# Mutating a nanobody against a DUF6129 family protein

The target is a DUF6129 family protein from Aliagarivorans: MSMRNTPIESQLLEKLVLEISAKPEEAAIQQLRQHYPGLPMIVCSEDDMFEREPFQTHEGFDLHLMARSMGCARLTHQLESAAGVIIALHEEE

The starting binder is this nanobody, numbered sequentially along its chain: QVQLVESGGGLVRTGGSLRLSCAASGSNTSIKIAKWYRQAPGLQREWIATIFLGGLPIYASSVEGRFTGSRENEETVYLYLNNLEPEDTAVYYCEVRLLSPSGHYWGQGTQVTVSS

Here is the predicted structure of the unmutated complex.
């Protein structure tokens, strides 16, 4: 289990969002993983999230939060519960 | 050529459980993303789950807590259907996107019938 024991701090999330916003592309975000050890980060397309409402919508991507629940991961809208993120890139089909 | 085979459907009573599987076959196939849908007679096809590379599932709110998605290996994903109700009766389909050049593949569907 690589989920964090503590919630994601809002300041950490704000920094992450700024860094993703600078270049919202899969290759750049894969490089960002190295700057956030211990934070699970999944990169996908916004189409992969269907009707699940994001935690935040930004230019070029949506941000979803993952929480630990009963020994597995699930989506949350509560930053206090968040232990990982999904970055859903905006793409044309 | 890639073939996508769903299995595991059947007839169960209310409260029962089933495990559906979706397997991609062909040379060097690896599922990047698998998606599960269902379609009841006379209704629109409904998305129910996505399983990402690495096995993380997300669910439609209508099935969250009852259905569990998982990844067996690079070629196979499962959907565990628990606490089934008659309204879960539908043909269940999987759609996969492979890691190699673009291609979306659909299975033939597997029938799930829940009786009272």
């Amino acid at each position: 289990m690589s989920m964090r024991n503590t919630p994601i701090e809002s300041q950490l999330l704000e920094k992450l969002v700024l860094e993703i916003s600078a270049k919202p592309e899969e290759a750049a975000i894969q490089q960002l993983r190295q700057h956030y050890p211990g934070l699970p980060m999944i990169v996908c397309s916004e189409d992969d999230m269907f009707e699940r409402e994001p935690f935040q919508t930004h230019e070029g991507f949506d941000l979803h939060l993952m929480a630990r629940s009963m020994g597995c991961a699930r989506l949350t809208h509560q930053l206090e519960s968040a232990a990982g993120v999904i970055i859903a890139l905006h793409e044309e089909e | 050529q890639v073939q996508l085979v769903e299995s595991g459907g059947g007839l169960v009573r209310t409260g029962g459980s089933l495990r559906l599987s979706c397997a991609a076959s062909g040379s060097n196939t690896s599922i990047k993303i698998a998606k599960w849908y269902r379609q009841a007679p006379g209704l629109q096809r409904e998305w129910i789950a996505t399983i990402f590379l690495g096995g993380l599932p997300i669910y439609a709110s209508s099935v969250e807590g009852r259905f569990t998605g998982s990844r067996e290996n690079e070629e196979t994903v499962y959907l565990y259907l628990n606490n089934l109700e008659p309204e879960d009766t539908a043909v269940y389909y999987c759609e996969v996107r492979l890691l190699s050049p673009s291609g979306h593949y659909w299975g033939q569907g597997t029938q799930v019938t829940v009786s009272s």

All structures and binding effects here are computed, so treat them as plausible guesses rather than measurements.

## Variant 1: F52W

F52W in the binder's CDR2 is expected to lower affinity for the target. Tryptophan keeps the position aromatic but adds bulk. Neither version has a reliable predicted pose, so contacts can't explain the drop, and the starting sequence remains the baseline.

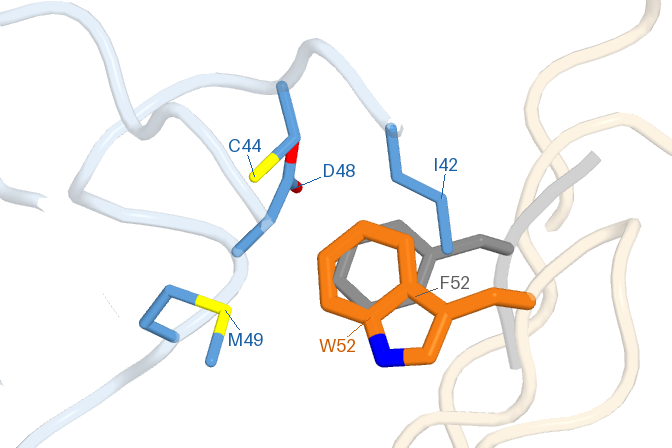
F52W, with the old side chain in gray, the new one in orange, and target I42, C44, D48 and M49 in blue. Dashes in these pictures mark polar contacts in a single prediction; the text goes by what most predictions agree on, which may be fewer bonds.

## Variant 2: I33L and T50R

With I33L in CDR1 and T50R in CDR2, the binder is predicted to underperform the baseline. One mutation reshapes a hydrophobic side chain, and the other replaces a small polar one with a long cation. Placement on the target stays uncertain, neither can be singled out, and both are dropped.

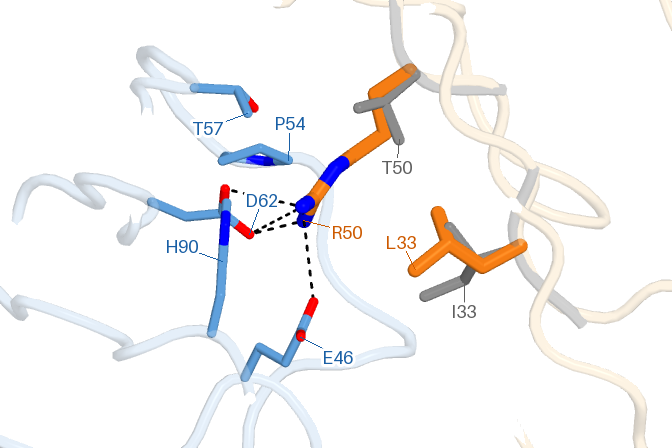
I33L and T50R near target E46, P54, T57, D62 and H90, with the old binder laid onto the new pose.

## Variant 3: F52K, L56I and I58F

Under F52K, L56I and I58F, all in CDR2, predicted affinity goes down. The loop trades an aromatic ring for a charge at 52, shifts a branch at 56 and gains a ring at 58. There is still no trustworthy interface to interpret, and the baseline stays.

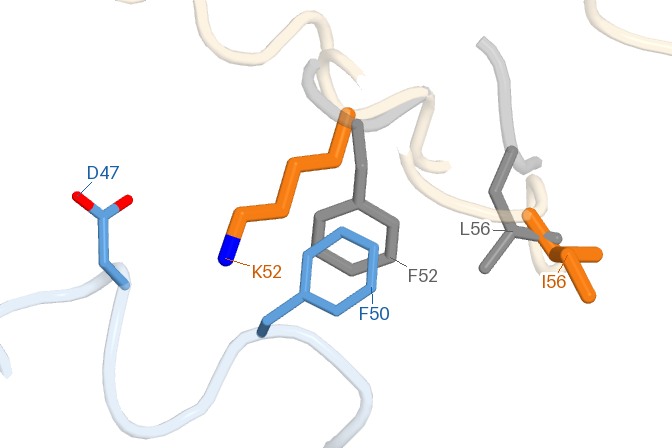
F52K and L56I near target D47 and F50, with the old binder laid onto the new pose.

## Variant 4: G54F, S100G and P101R

G54F in CDR2, together with S100G and P101R in CDR3, is expected to leave affinity about where it was. The first adds a large hydrophobic ring, while the others probably loosen CDR3 and add a positive charge. The pose remains unresolved, and none is kept.

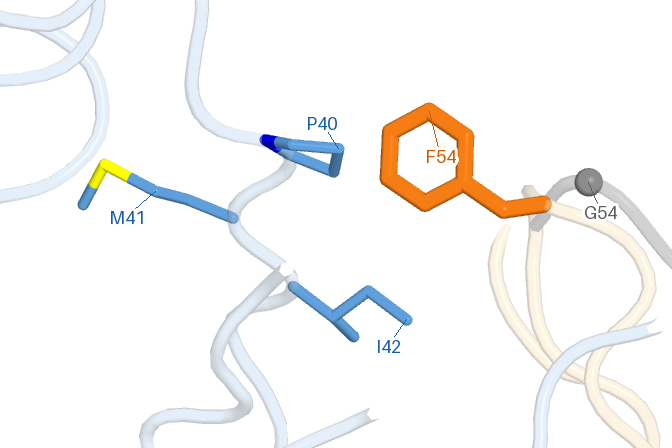
G54F near target P40, M41 and I42, with the old binder laid onto the new pose.

## Variant 5: G54F, I58L and G103E

Carrying G54F and I58L in CDR2 plus G103E in CDR3, the binder is predicted to outperform the baseline, and a credible pose appears. Binder F54 lies against target P40, I42 and M66, a nonpolar patch well suited to a phenyl ring. Binder L58 meets target M49, R52 and L75, while E103 makes no consistent contact.

The two hydrophobic anchors are a plausible explanation, but no mutation is isolated, and G54F brought no gain alongside different partners in variant 4. All three enter the baseline.

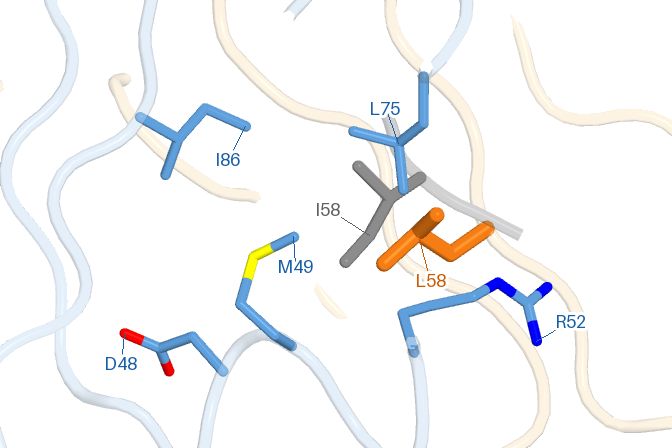
I58L among target D48, M49, R52, L75 and I86.

## Variant 6: T50K

Under T50K, computed affinity falls. Binder T50 only grazes target D48, and a lysine might seem a natural partner for that acid, but the pose becomes uncertain instead. Arginine here was also part of a losing variant, so perhaps there is too little room for a long side chain. T50 stays.

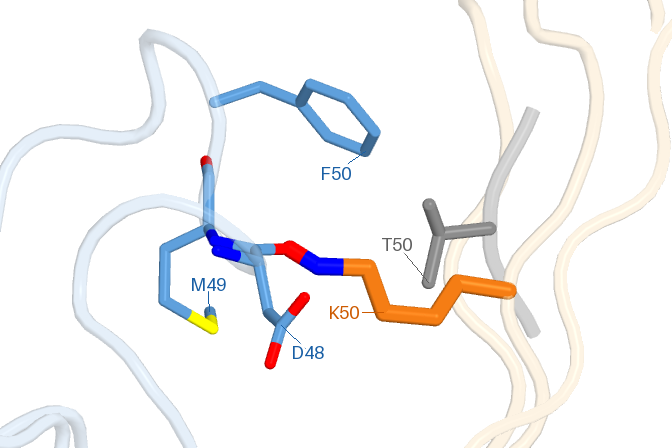
T50K beside target D48, M49 and F50.

## Variant 7: R97P

R97P in CDR3 is expected to lower affinity sharply. Binder R97 forms a salt bridge with D48, on a target helix, and with proline no dependable pose remains. Proline removes both the charge and a backbone NH, so the cost could come from the lost ion pair, a distorted CDR3 base, or both. R97 is retained.

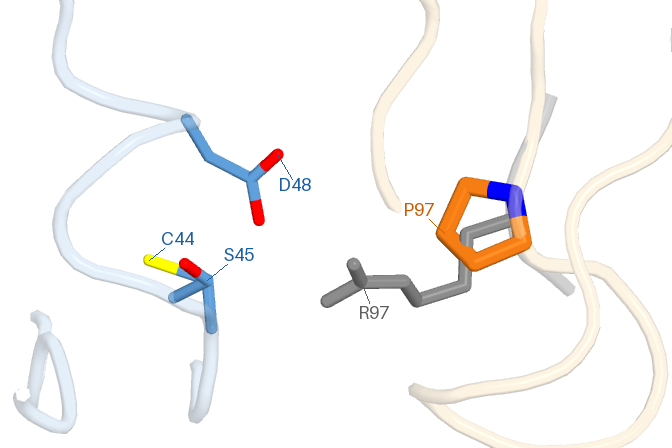
R97P near target C44, S45 and D48, with the variant laid onto the earlier design's pose.

## Variant 8: T50D

With T50D, the binder is predicted to do worse than the baseline. The threonine's light touch on target D48 gives way to an unresolved pose. Repulsion between two acids is conceivable, but lysine also lost, so a broader reading is that this spot dislikes either charge. The baseline is unchanged.

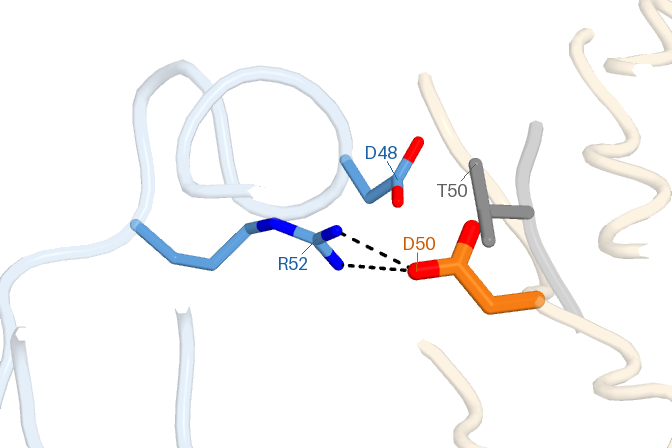
T50D near target D48 and R52.

## Variant 9: G55P, L58Y and S102N

Under G55P, L58Y and S102N, modelled affinity drops steeply. In the baseline, binder G55 brushes target C72 and A73, L58 nestles against M49, R52 and L75, and S102 skims E26. The variant can't be placed reliably. Proline may restrict the CDR2 turn and tyrosine may crowd the leucine's site, though the blame can't be divided. All three are discarded.

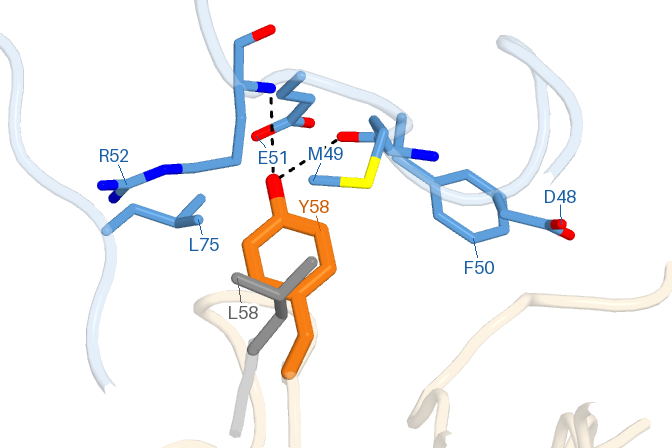
L58Y with target D48, M49, F50, E51, R52 and L75.

## Variant 10: G55D

G55D is expected to weaken binding. Binder G55 lies just against the target strand carrying C72 and A73, and with aspartate the pose is no longer secure. A close backbone approach probably leaves little space or water for a charged side chain, so glycine stays.

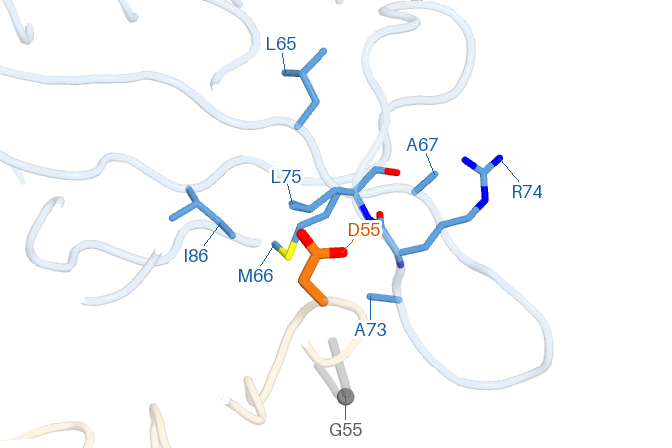
G55D near target M66, A73, R74 and L75, with the variant laid onto the earlier design's pose.

## Variant 11: S102R

With S102R in CDR3, the binder is predicted to fall short of the baseline. Binder S102 has only marginal contact with target E26. Arginine could in principle pair with that glutamate, but no convincing pose emerges. The contacts don't explain the loss, and the mutation is dropped.

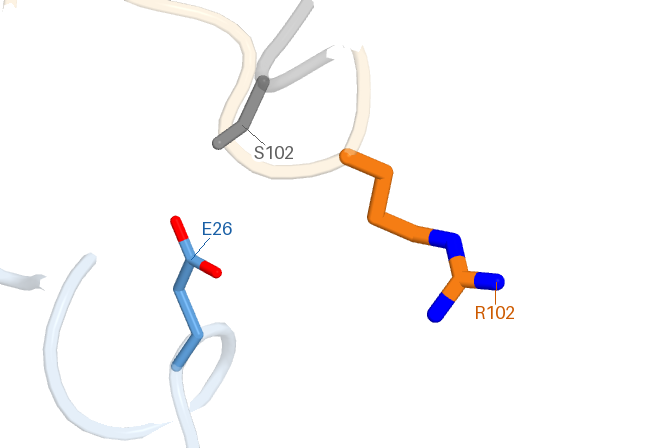
S102R and target E26, with the variant laid onto the earlier design's pose.

## Variant 12: I33T and L58F

Under I33T and L58F, predicted affinity declines. Binder I33 rests against target D48 and L58 against M49, R52 and L75, whereas the variant has no well-defined pose. Threonine offers less nonpolar surface, and phenylalanine is larger and stiffer than leucine. Every variant with a ring at 58 has lost, though always with other mutations present. Neither is kept.

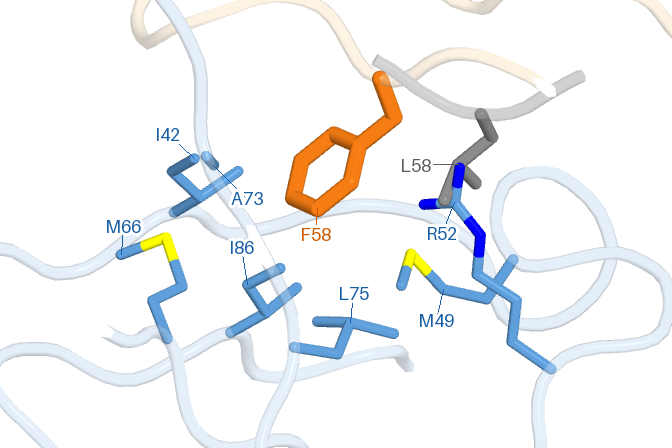
L58F surrounded by target I42, M49, R52, M66, A73, L75 and I86.

## Variant 13: L56G

L56G in CDR2 is expected to cut affinity severely. Binder L56 sits against target M66, A73, R74 and L75, all on strands. Glycine removes the entire side chain and frees the backbone, and the pose becomes unreliable. This single mutation is good evidence that the leucine is a central hydrophobic anchor, and it stays.

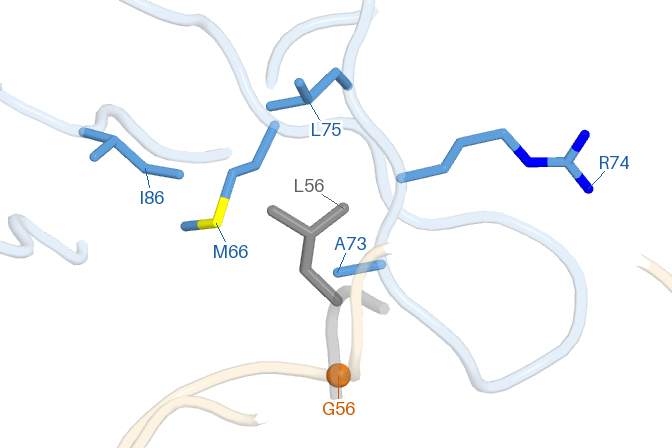
L56G against target M66, A73, R74, L75 and I86.

## Variant 14: T50I, F54L and L58E

With T50I, F54L and L58E, the binder is predicted to perform far below the baseline, and its placement becomes doubtful. Binder T50 is only lightly engaged with target D48, but F54 covers P40, I42 and M66, and L58 contacts M49, R52 and L75. Shrinking one anchor while charging another probably costs hydrophobic contact, even with target R52 available to a glutamate. The individual effects are unknown, and the baseline holds.

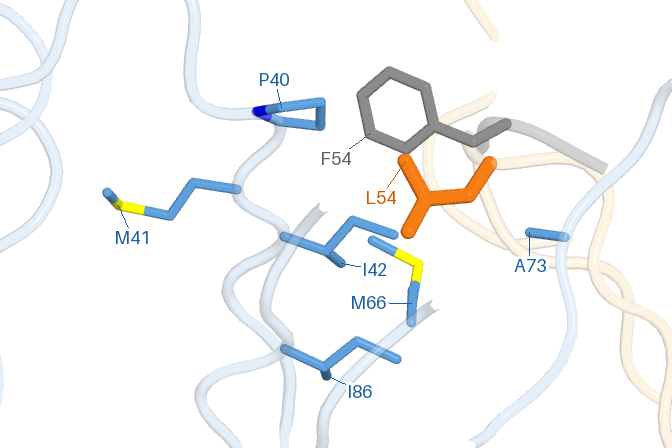
F54L near target P40, I42 and M66, with the variant laid onto the earlier design's pose.

## Variant 15: P57V

Under P57V in CDR2, predicted affinity rises substantially. Binder P57 only just reaches target A73, and the valine has no persistent target contact at all. Its neighbor L56, however, gains contact with target I86.

The benefit therefore looks indirect. Proline constrains the backbone, while valine favors an extended conformation and may let L56 settle further into the hydrophobic surface. P57V joins the baseline.

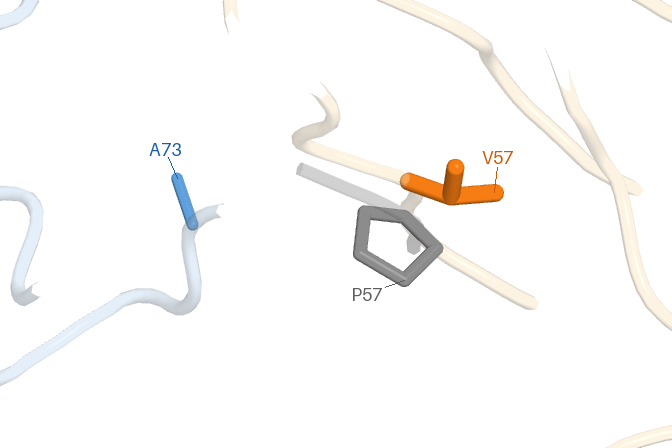
P57V beside target A73.

## Variant 16: L53E and L99F

L53E in CDR2 and L99F in CDR3 are together expected to raise affinity. Binder L53 makes only glancing contact with target I42, whereas E53 forms a salt bridge with R33 on a target helix. Binder F99 lightly touches target Q30 and R33, where L99 had no lasting contact.

Elsewhere, binder L56 picks up target I42, and R97, which by now pairs with target E26, switches back to D48. Trading an underused hydrophobe for an ion pair is an appealing explanation, but the mutations aren't tested separately. Both are carried forward.

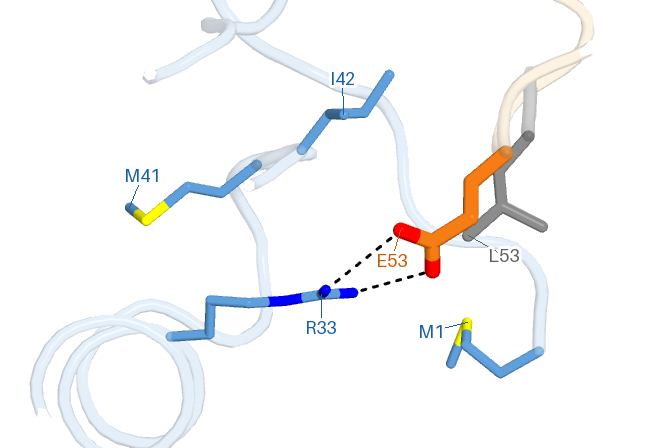
L53E with target M1, R33, M41 and I42.

## Variant 17: F54Y and G55A

With F54Y and G55A, the binder is predicted to perform much like the baseline. Binder Y54 keeps the phenylalanine's contacts with target P40, I42 and M66, adds M3 and M41, and hydrogen bonds to R33 and the M41 backbone. Binder A55 preserves the glycine's backbone hydrogen bond with target A73 and adds contact with C72, while E53 now touches I42.

The extra contacts bring no net gain, possibly because burying a hydroxyl costs about as much as its hydrogen bonds return. The pair is tolerated but not adopted.

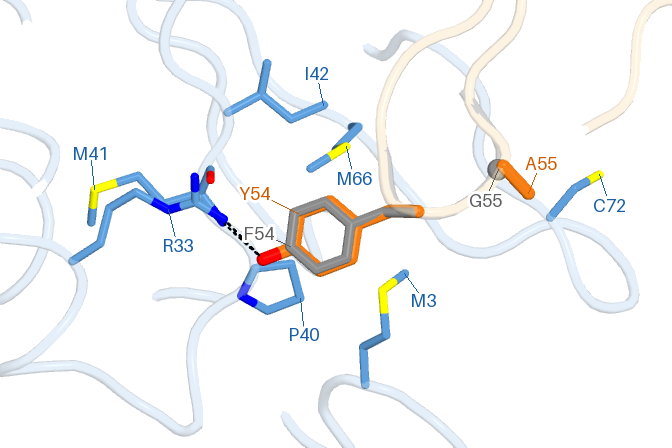
F54Y and G55A with target M3, R33, P40, M41, I42, M66 and C72.

## Variant 18: I33Y

Under I33Y in CDR1, computed affinity goes down. Binder Y33 retains the isoleucine's contacts with target C44 and D48 and adds a hydrogen bond to D48. Meanwhile, binder R97 loses its salt bridge to D48 and pairs with E26 instead. The bulkier tyrosine may displace the arginine from a more useful partner, so I33 stays.

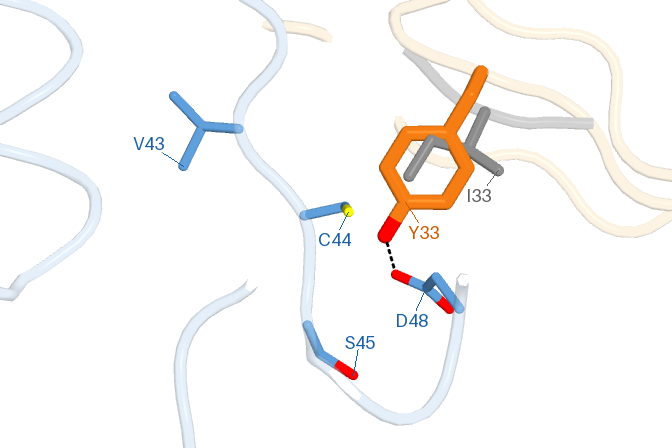
I33Y near target V43, C44, S45 and D48.

## What this target wants

The best design overall is variant 16, which carries L53E, G54F, P57V, I58L, L99F and G103E. It has a confidently modelled interface and is predicted to bind far better than the starting nanobody.

Its sequence is: QVQLVESGGGLVRTGGSLRLSCAASGSNTSIKIAKWYRQAPGLQREWIATIFEFGLVLYASSVEGRFTGSRENEETVYLYLNNLEPEDTAVYYCEVRLFSPSEHYWGQGTQVTVSS

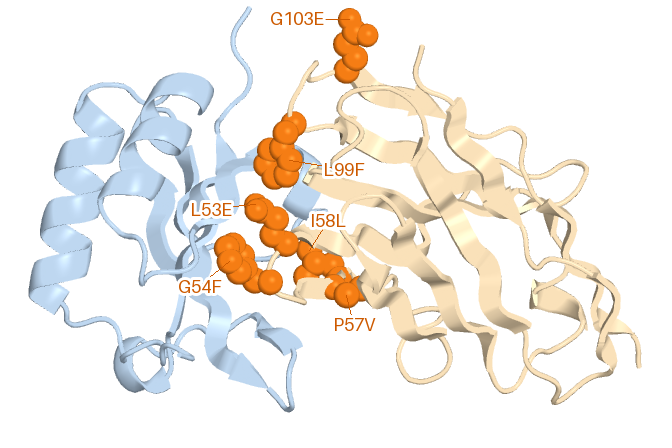
The whole final complex, with the target in pale blue, the binder in pale orange and side chains that differ from the start as orange spheres.

The predictions favor a hydrophobic CDR2 spread across the target's strands and the adjoining helix. That means aromatic rings at binder 52 (against target I42, C44, D48 and M49) and 54 (against P40, I42 and M66), and leucines at 56 (against I42, A73, R74, L75 and I86) and 58 (against M49 and L75). Position 55 does best small, with its backbone bonded to target A73, and valine is strongly preferred to proline at 57.

Around that core, the models favor specific polar pairs: binder K35 and R97 with target D48, K32 with E26 and the V43 backbone, E53 with R33, and the Y59 backbone with R52. Binder I33 supplies a compact side chain against target C44 and D48, and framework W47 covers target F50. Of these, K32, K35, W47 and Y59 are never mutated, so their importance is inferred from the structure alone.

The predictions argue against stripping the side chain from binder 56, proline at 97, charge at 50 or 55, arginine at 102, and larger rings at 33 or 52. Aromatic or acidic residues at 58 also look unfavorable, though they appear only in combinations. A nearby opposite charge or an extra hydrogen bond is not enough by itself to improve predicted binding here.